Q: What is the target?

A: It is a bacterial universal stress protein, and the binder is a helical minibinder of 80 residues. Every structure and binding outcome here is a prediction, with no experiment behind it.

Q: These are the starting sequences.

Target: MTKKILVAFDGSDHADRTLRRAAELAVAENAEMIILHAVVPHHLSDEEIAYAEERCGNEYRERMRHASRVRLPLEDMAEERPVRQYIEARDIFYRVLGEDILKRAETRAKELGVRTVKTELEFEHPAKAILDAARRKDVDMIVMGRKGHNRIAEFFLGSTAQHVIQHAERSVLMVA

Binder: SRNRRFVRDFRRLMRELRRLNPRLARLIDNYADEDEDGLRVLAWVNVHLIVEMALANIKDPKIRRVLRKLKKLIEDFFGF

This is the structural model for those sequences.
């Protein structure tokens, strides 16, 4: 009998299918769902910035108002302030984006009938974050996609799923 | 251990970098987390970023050679 389901959610189009399958199980079993988004922050592309502005609008702007305006490439690497300001802005970007991803996923899971939904955002390698959360929360099942398709997720394509399967001490459902 | 070897190799390269560009070395040191028991991924993402930014802006081939070695060391260890 499944009581807790951990869903790895990367925000891609495939992630919606993963969430839907996990929700079907959670409803059928009256299980708690924990939605996990894990990301290792990287250098921001212009496309990622534009996406965040489009999707997170007012919240993004509010959180970014103290953030650095430094853009890559930086012209003076010997100065700590521009580098620090960029790192701070990048970290804000990933937090705002991750929080929006999880908020939308939580809303979606509740719309699909899941009664108990929790979310978790981790700045860590996805495989490690998934395994650590599964142990810490003592989940019965991990639900995840076979691969992600966004530029951030392609960094961990295939290797995340492989690592989780090898080291999980509990059921893993791979959604195609 | 694998962690101990990584930290040793990192320190060796940083000694070379300090002779060539002490300000850049100090910048990297501010973000490096050399705790062998818990090499935090976010800290090393930041170091990797600084090394990539430096390679984009610095022309000195001696400095660039050390930076390329640092980049490879970090990428090989963390899977970046």
């Amino acid at each position: 009998m499944t009581k807790k389901i951990l869903v790895a959610f990367d925000g891609s189009d495939h992630a919606d299918r993963t969430l839907r399958r996990a929700a079907e199980l959670a409803v059928a079993e009256n299980a708690e769902m924990i939605i996990l988004h894990a990301v290792v922050p990287h250098h921001l592309s212009d496309e990622e910035i534009a996406y965040a502005e489009e999707r997170c609008g007012n919240e993004y702007r509010e959180r970014m108002r103290h953030a650095s305006r430094v853009r890559l490439p930086l012209e003076d690497m010997a100065e700590e302030r521009p580098v620090r300001q960029y790192i701070e802005a990048r970290d804000i970007f990933y937090r705002v984006l991750g929080e929006d991803i999880l908020k939308r996923a939580e809303t979606r899971a509740k719309e699909l009938g899941v009664r108990t939904v929790k979310t978790e955002l981790e700045f860590e390698h996805p495989a490690k974050a998934i395994l650590d959360a599964a142990r810490r929360k003592d989940v019965d099942m991990i639900v995840m996609g076979r691969k992600g398709h966004n530029r951030i997720a392609e960094f961990f394509l295939g290797s995340t799923a492989q690592h989780v399967i090898q080291h999980a001490e509990r059921s893993v459902l791979m959604v195609a | 251990s694998r962690n101990r070897r990584f930290v040793r190799d990192f320190r060796r390269l940083m000694r070379e970098l300090r002779r060539l560009n002490p300000r850049l070395a100090r910048l990297i040191d501010n973000y490096a987390d050399e705790d062998e028991d818990g090499l935090r991924v976010l800290a090393w993402v930041n170091v990797h970023l600084i090394v990539e930014m430096a390679l984009a802006n610095i022309k000195d081939p001696k400095i660039r050679r050390v930076l390329r070695k640092l980049k490879k060391l970090i990428e090989d260890f963390f899977g970046f």

Where do they meet?

A: The binder's second and third helices face a target helix running through Glu80, Val83, Arg84, Tyr86, Ile87 and Arg90. The site also includes the target's loop from Leu72 to Glu79 and a patch around Val40, Pro41, Phe123 and His125. Each variant is compared with the template, the best design so far.

Q: Is the binder's Met53→Leu variant expected to keep, gain or lose binding?

A: It is likely to keep about the same binding. Met53 rests against the target's Leu72, Leu74 and Met77, whereas leucine only grazes Leu74. The lost contact costs little, perhaps because the side chain remains hydrophobic. The template keeps methionine.

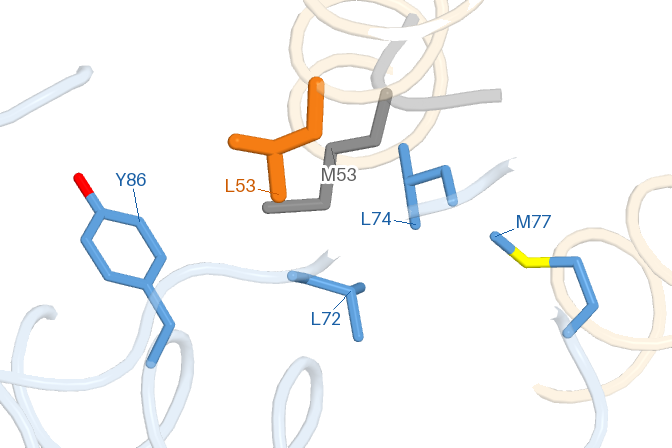
Met53→Leu near the target's Leu72, Leu74 and Met77, with the old side chain gray, the new one orange and target residues blue. Only one of the repeated predictions is pictured each time, with dashes for its possible hydrogen bonds; only those that persist from model to model count as bonds in the text.

Q: Gain, loss or no change from Arg23→Trp with Phe80→Tyr?

A: A large predicted loss. In the template, Arg23 lies against the target's Ala78, and Phe80 against its His125. The variant cannot be placed reliably on the target, and neither swap can be singled out.

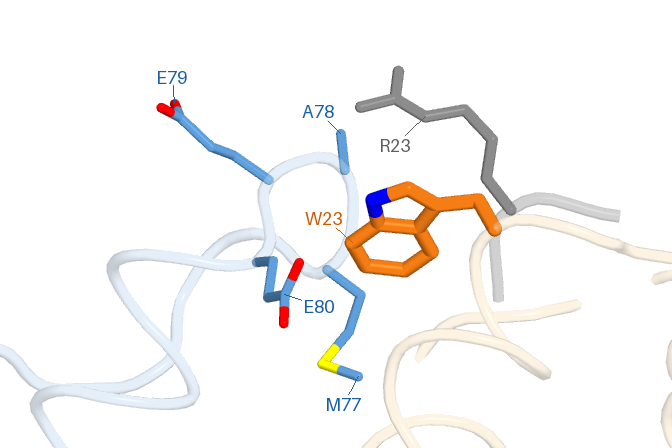
Arg23→Trp beside the target's Met77, Ala78, Glu79 and Glu80.

Q: Does Asn57→Gln with Phe80→Tyr impair binding?

A: Yes, predicted binding is impaired. Asn57 makes a hydrogen bond to the backbone of the target's Leu74, but the variant's position is too uncertain to assign contacts. Tyr80 is common to this loss and the previous one, which makes it a suspect without isolating it.

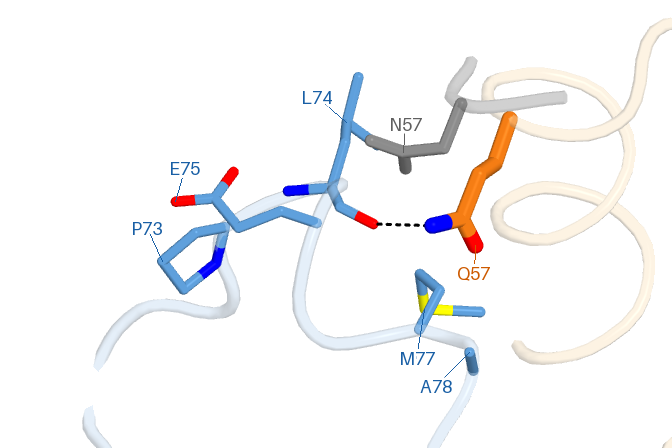
Asn57→Gln beside the target's Pro73, Leu74 and Glu75.

Q: Does Asn57→Ser with Phe80→Leu disrupt association with the target?

A: No, modelled association is promoted. Ser57 gives up the hydrogen bond and just brushes the target's Pro73, Leu74 and Met77. Leu80 leaves His125 for a light touch on Val40, while the binder's Leu42 gains contact with Phe123. Smaller side chains may let the binder settle differently, though their separate effects are unknown. Both enter the template.

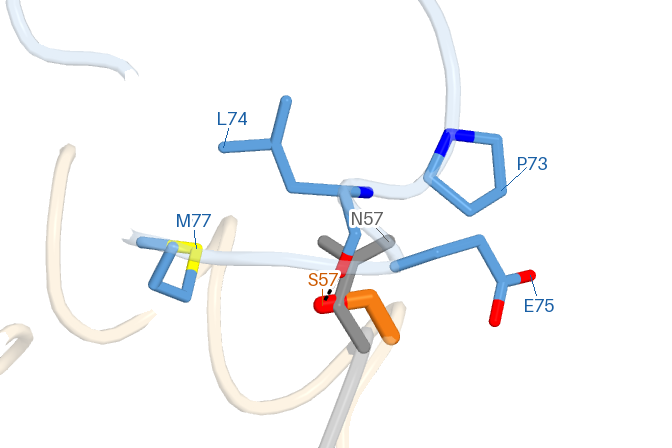
Asn57→Ser beside the target's Pro73, Leu74 and Met77.

Q: Should Arg23→Tyr with Leu24→Trp keep, gain or lose binding?

A: It is likely to lose a great deal. Arg23 and Leu24 meet the target's loop at Ala78 and Met77, respectively. With aromatic rings at both positions, no dependable binding arrangement emerges.

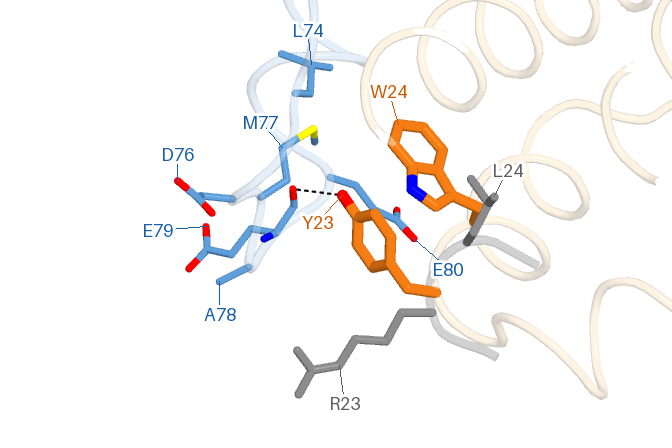
Arg23→Tyr and Leu24→Trp near the target's Met77, Ala78 and Glu79.

Q: Gain, loss or no change from Leu24→Trp alone?

A: A predicted gain. Leucine reaches the target's Met77, while the broad indole ring covers Ala78 too, plausibly burying more nonpolar surface. The binder's Leu27 also picks up Ala78, and its Leu49 picks up Leu72. This points to Tyr23 as the trouble in the previous pair. Trp24 joins the template.

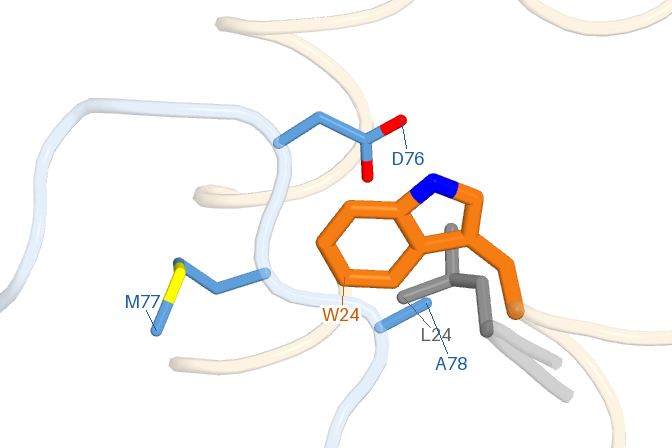
Leu24→Trp beside the target's Asp76, Met77 and Ala78.

Q: Does Val45→Thr impair binding?

A: Yes, severely, in the prediction. Val45 sits against the target's Val40. Threonine, similar in shape but with a hydroxyl replacing a methyl, instead forms a hydrogen bond to Arg90. That bond apparently does not repay the loss of nonpolar contact.

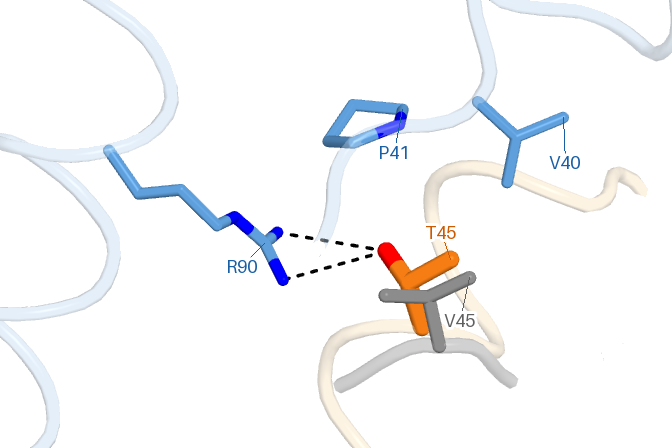
Val45→Thr near the target's Val40, Pro41 and Arg90.

Q: Does Arg23→Gln with Leu42→Ala disrupt association?

A: Yes, modelled association is weakened. Arg23 touches the target's Ala78 and forms a salt bridge with Glu79, while neutral glutamine holds no lasting contact. Leu42 meets Pro41 and Phe123, but alanine only skims Phe123. The binder's Leu27 gains Val83, yet both it and Trp24 lose Ala78, and Leu49 loses Leu72. Either swap could be responsible.

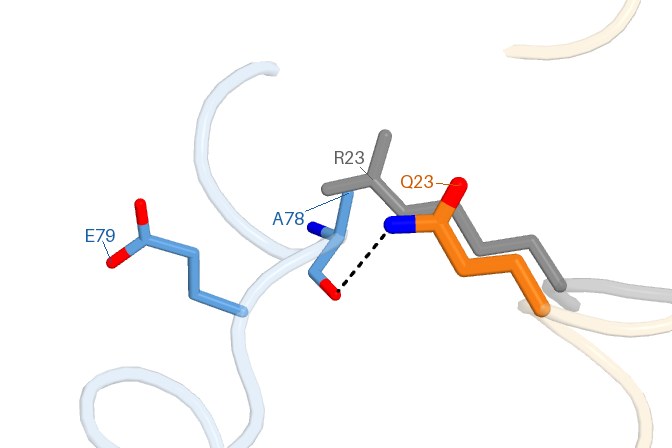
Arg23→Gln beside the target's Ala78 and Glu79.

Q: Is Tyr31→Phe with Gly79→Tyr expected to keep, gain or lose binding?

A: It is likely to gain. Tyr31 contacts the target's Glu80 and Ile87, and phenylalanine adds Val83 and Arg84. The binder's Asn30 now leans on Glu80, and its backbone accepts a hydrogen bond from Arg84. Position 79 makes only glancing contact with His125 either way. Dropping the hydroxyl may seat the ring at 31 more snugly, but that swap is not isolated. Both are carried forward.

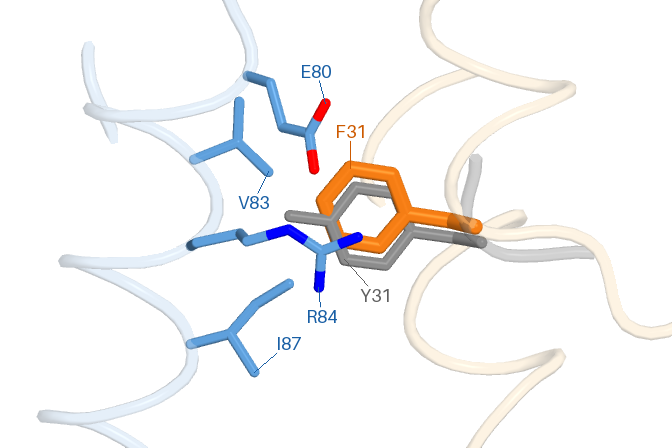
Tyr31→Phe beside the target's Glu80, Val83, Arg84 and Ile87.

Q: Gain, loss or no change from Met53→Gln?

A: A large predicted loss. Methionine now lies against the target's Leu72 and Val83. Glutamine keeps Leu72 but trades Val83 for Pro73, and the Asn30 backbone bond to Arg84 disappears. Since leucine is tolerated in the earlier template, the likely problem is a polar amide among hydrophobic neighbours.

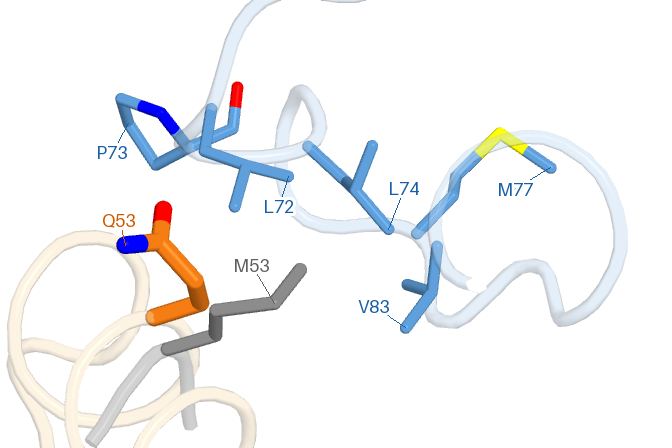
Met53→Gln near the target's Leu72, Pro73 and Val83.

Q: Does Leu42→Phe impair binding?

A: Yes, it is predicted to. Both side chains touch the target's Phe123, but phenylalanine exchanges Pro41 for Asp91. A bulky nonpolar ring may be a poor neighbour for that carboxylate.

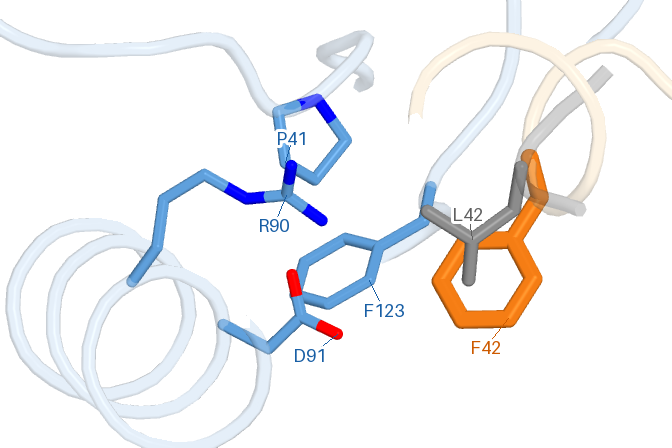
Leu42→Phe near the target's Pro41, Asp91 and Phe123.

Q: Does Arg23→Tyr with Leu27→Arg disrupt association?

A: Yes, badly, in the model. In the template, both residues touch the target's Ala78, and Leu27 also meets Glu80. Although Arg27 might seem to suit that acidic neighbour, the variant has no trustworthy placement. Tyr23 is already suspect, so Arg27 cannot be judged separately.

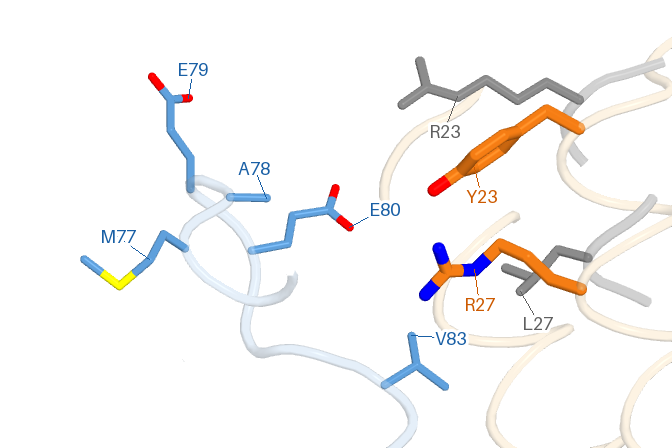
Arg23→Tyr and Leu27→Arg near the target's Ala78, Glu79 and Glu80.

Q: Should Trp24→Leu with Leu42→Val keep, gain or lose binding?

A: It is likely to lose heavily. Tryptophan's contact with the target's Ala78 gives way to a faint touch on Met77, and the binder's Arg23 loses Ala78 too. Val42 retains Phe123 but not Pro41. Contact thins in both regions, so this pair cannot apportion the loss.

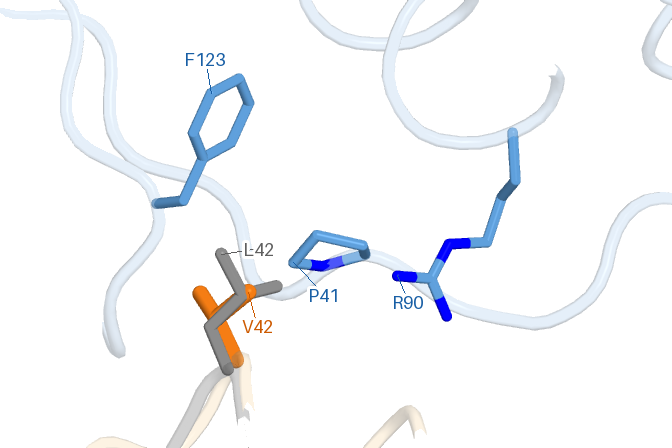
Leu42→Val near the target's Pro41, Arg90 and Phe123.

Q: Gain, loss or no change from Trp24→Leu alone?

A: A large predicted loss, even without Val42. Leucine again leaves the target's Ala78 and scarcely reaches Met77. The binder's Met53 gains Leu74, but Leu27 loses Ala78, Leu49 loses Leu72, and the Asn30 backbone bond to Arg84 goes. Tryptophan seems to support contacts well beyond its own.

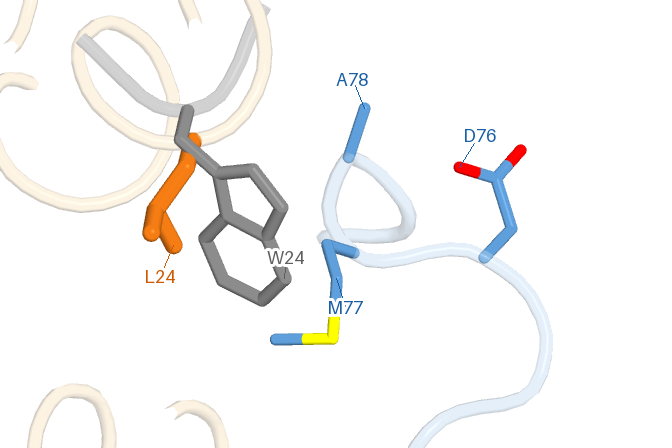
Trp24→Leu beside the target's Asp76, Met77 and Ala78.

Q: Does Leu42→Ser impair binding?

A: No, it improves predicted binding. Serine keeps the target's Phe123 and gives up Pro41, while the binder's Arg23 stops nestling against Ala78. These contacts do not explain the gain. A small polar group may suit a spot near the target's charged Arg90 and Asp91. Ser42 enters the template.

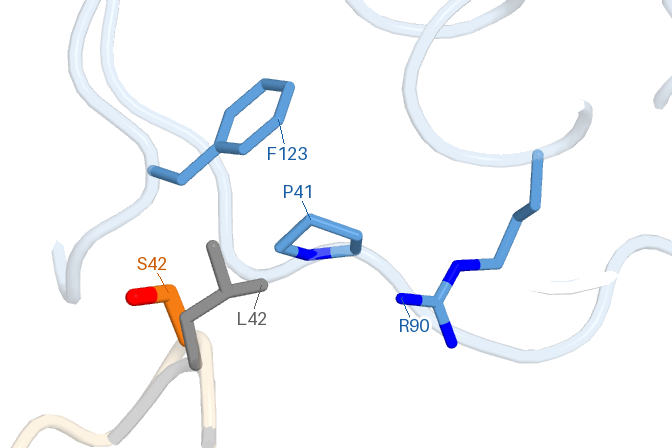
Leu42→Ser near the target's Pro41, Arg90 and Phe123.

Q: Does Trp24→Leu with Leu27→Phe disrupt association?

A: Yes, modelled association suffers greatly. Leu24 once more abandons the target's Ala78 and hardly meets Met77. Position 27 keeps Glu80 but shifts from Ala78 and Glu79 to Met77 and Val83. The Asn30 backbone bond to Arg84 is lost, as is contact between the binder's Ala56 and the target's Glu75. Phe27 does not make up for removing tryptophan, though its own effect is unknown.

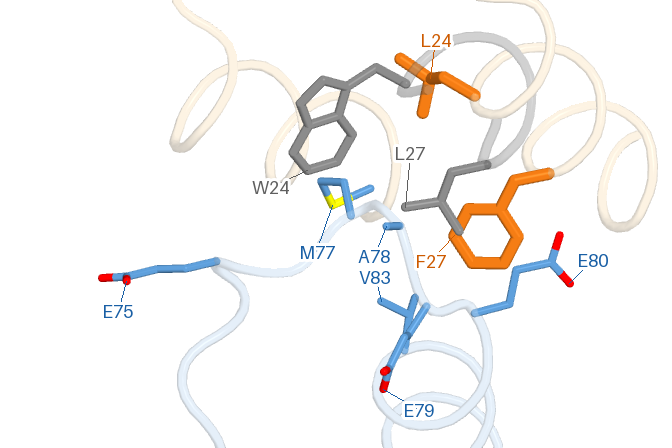
Trp24→Leu and Leu27→Phe near the target's Met77, Ala78, Glu80 and Val83.

Q: Which design is best overall?

A: The template carrying Leu24→Trp, Tyr31→Phe, Leu42→Ser, Asn57→Ser, Gly79→Tyr and Phe80→Leu. It is predicted to bind far better than the start, with a confidently modelled interface.

Final binder: SRNRRFVRDFRRLMRELRRLNPRWARLIDNFADEDEDGLRVSAWVNVHLIVEMALASIKDPKIRRVLRKLKKLIEDFFYL

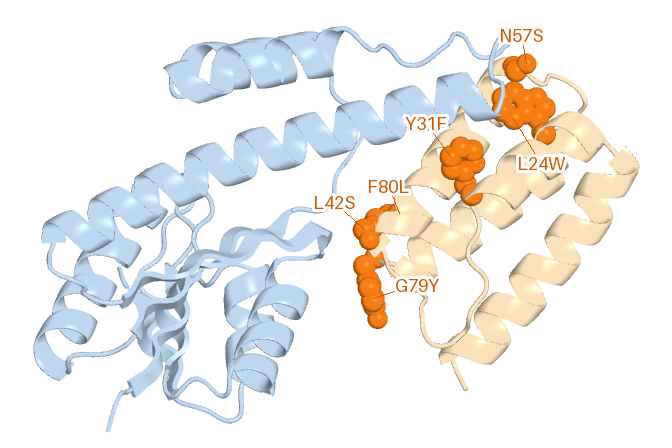
The whole final complex, with the target pale blue, the binder pale orange and side chains that differ from the start as orange spheres.

Q: What does this target want from a binder?

A: The predictions favor nonpolar coverage of its loop and adjoining helix. The clearest preference is a large ring at binder position 24, with tryptophan over the target's Ala78 and Leu27 alongside. The binder's Phe31, Leu49, Ile50 and Met53 together cover the target's Leu72, Val83, Tyr86 and Ile87, and Val41 meets Val40, Glu124 and His125.

Polar binder residues add hydrogen bonds: Arg23 to the Ala78 backbone, Asn30 to Glu80 and Arg84, and Asn46 to Arg90. Small, polar serine is favored at 42, facing Phe123. Phe31, Ser57, Tyr79 and Leu80 are supported only as parts of paired swaps.

The predictions argue against shrinking Trp24 to leucine, placing phenylalanine at 42, or making 45 or 53 polar, even when a hydrogen bond is gained. Aromatic rings at 23 and tyrosine at 80 also look unfavorable, though each appears only alongside another swap.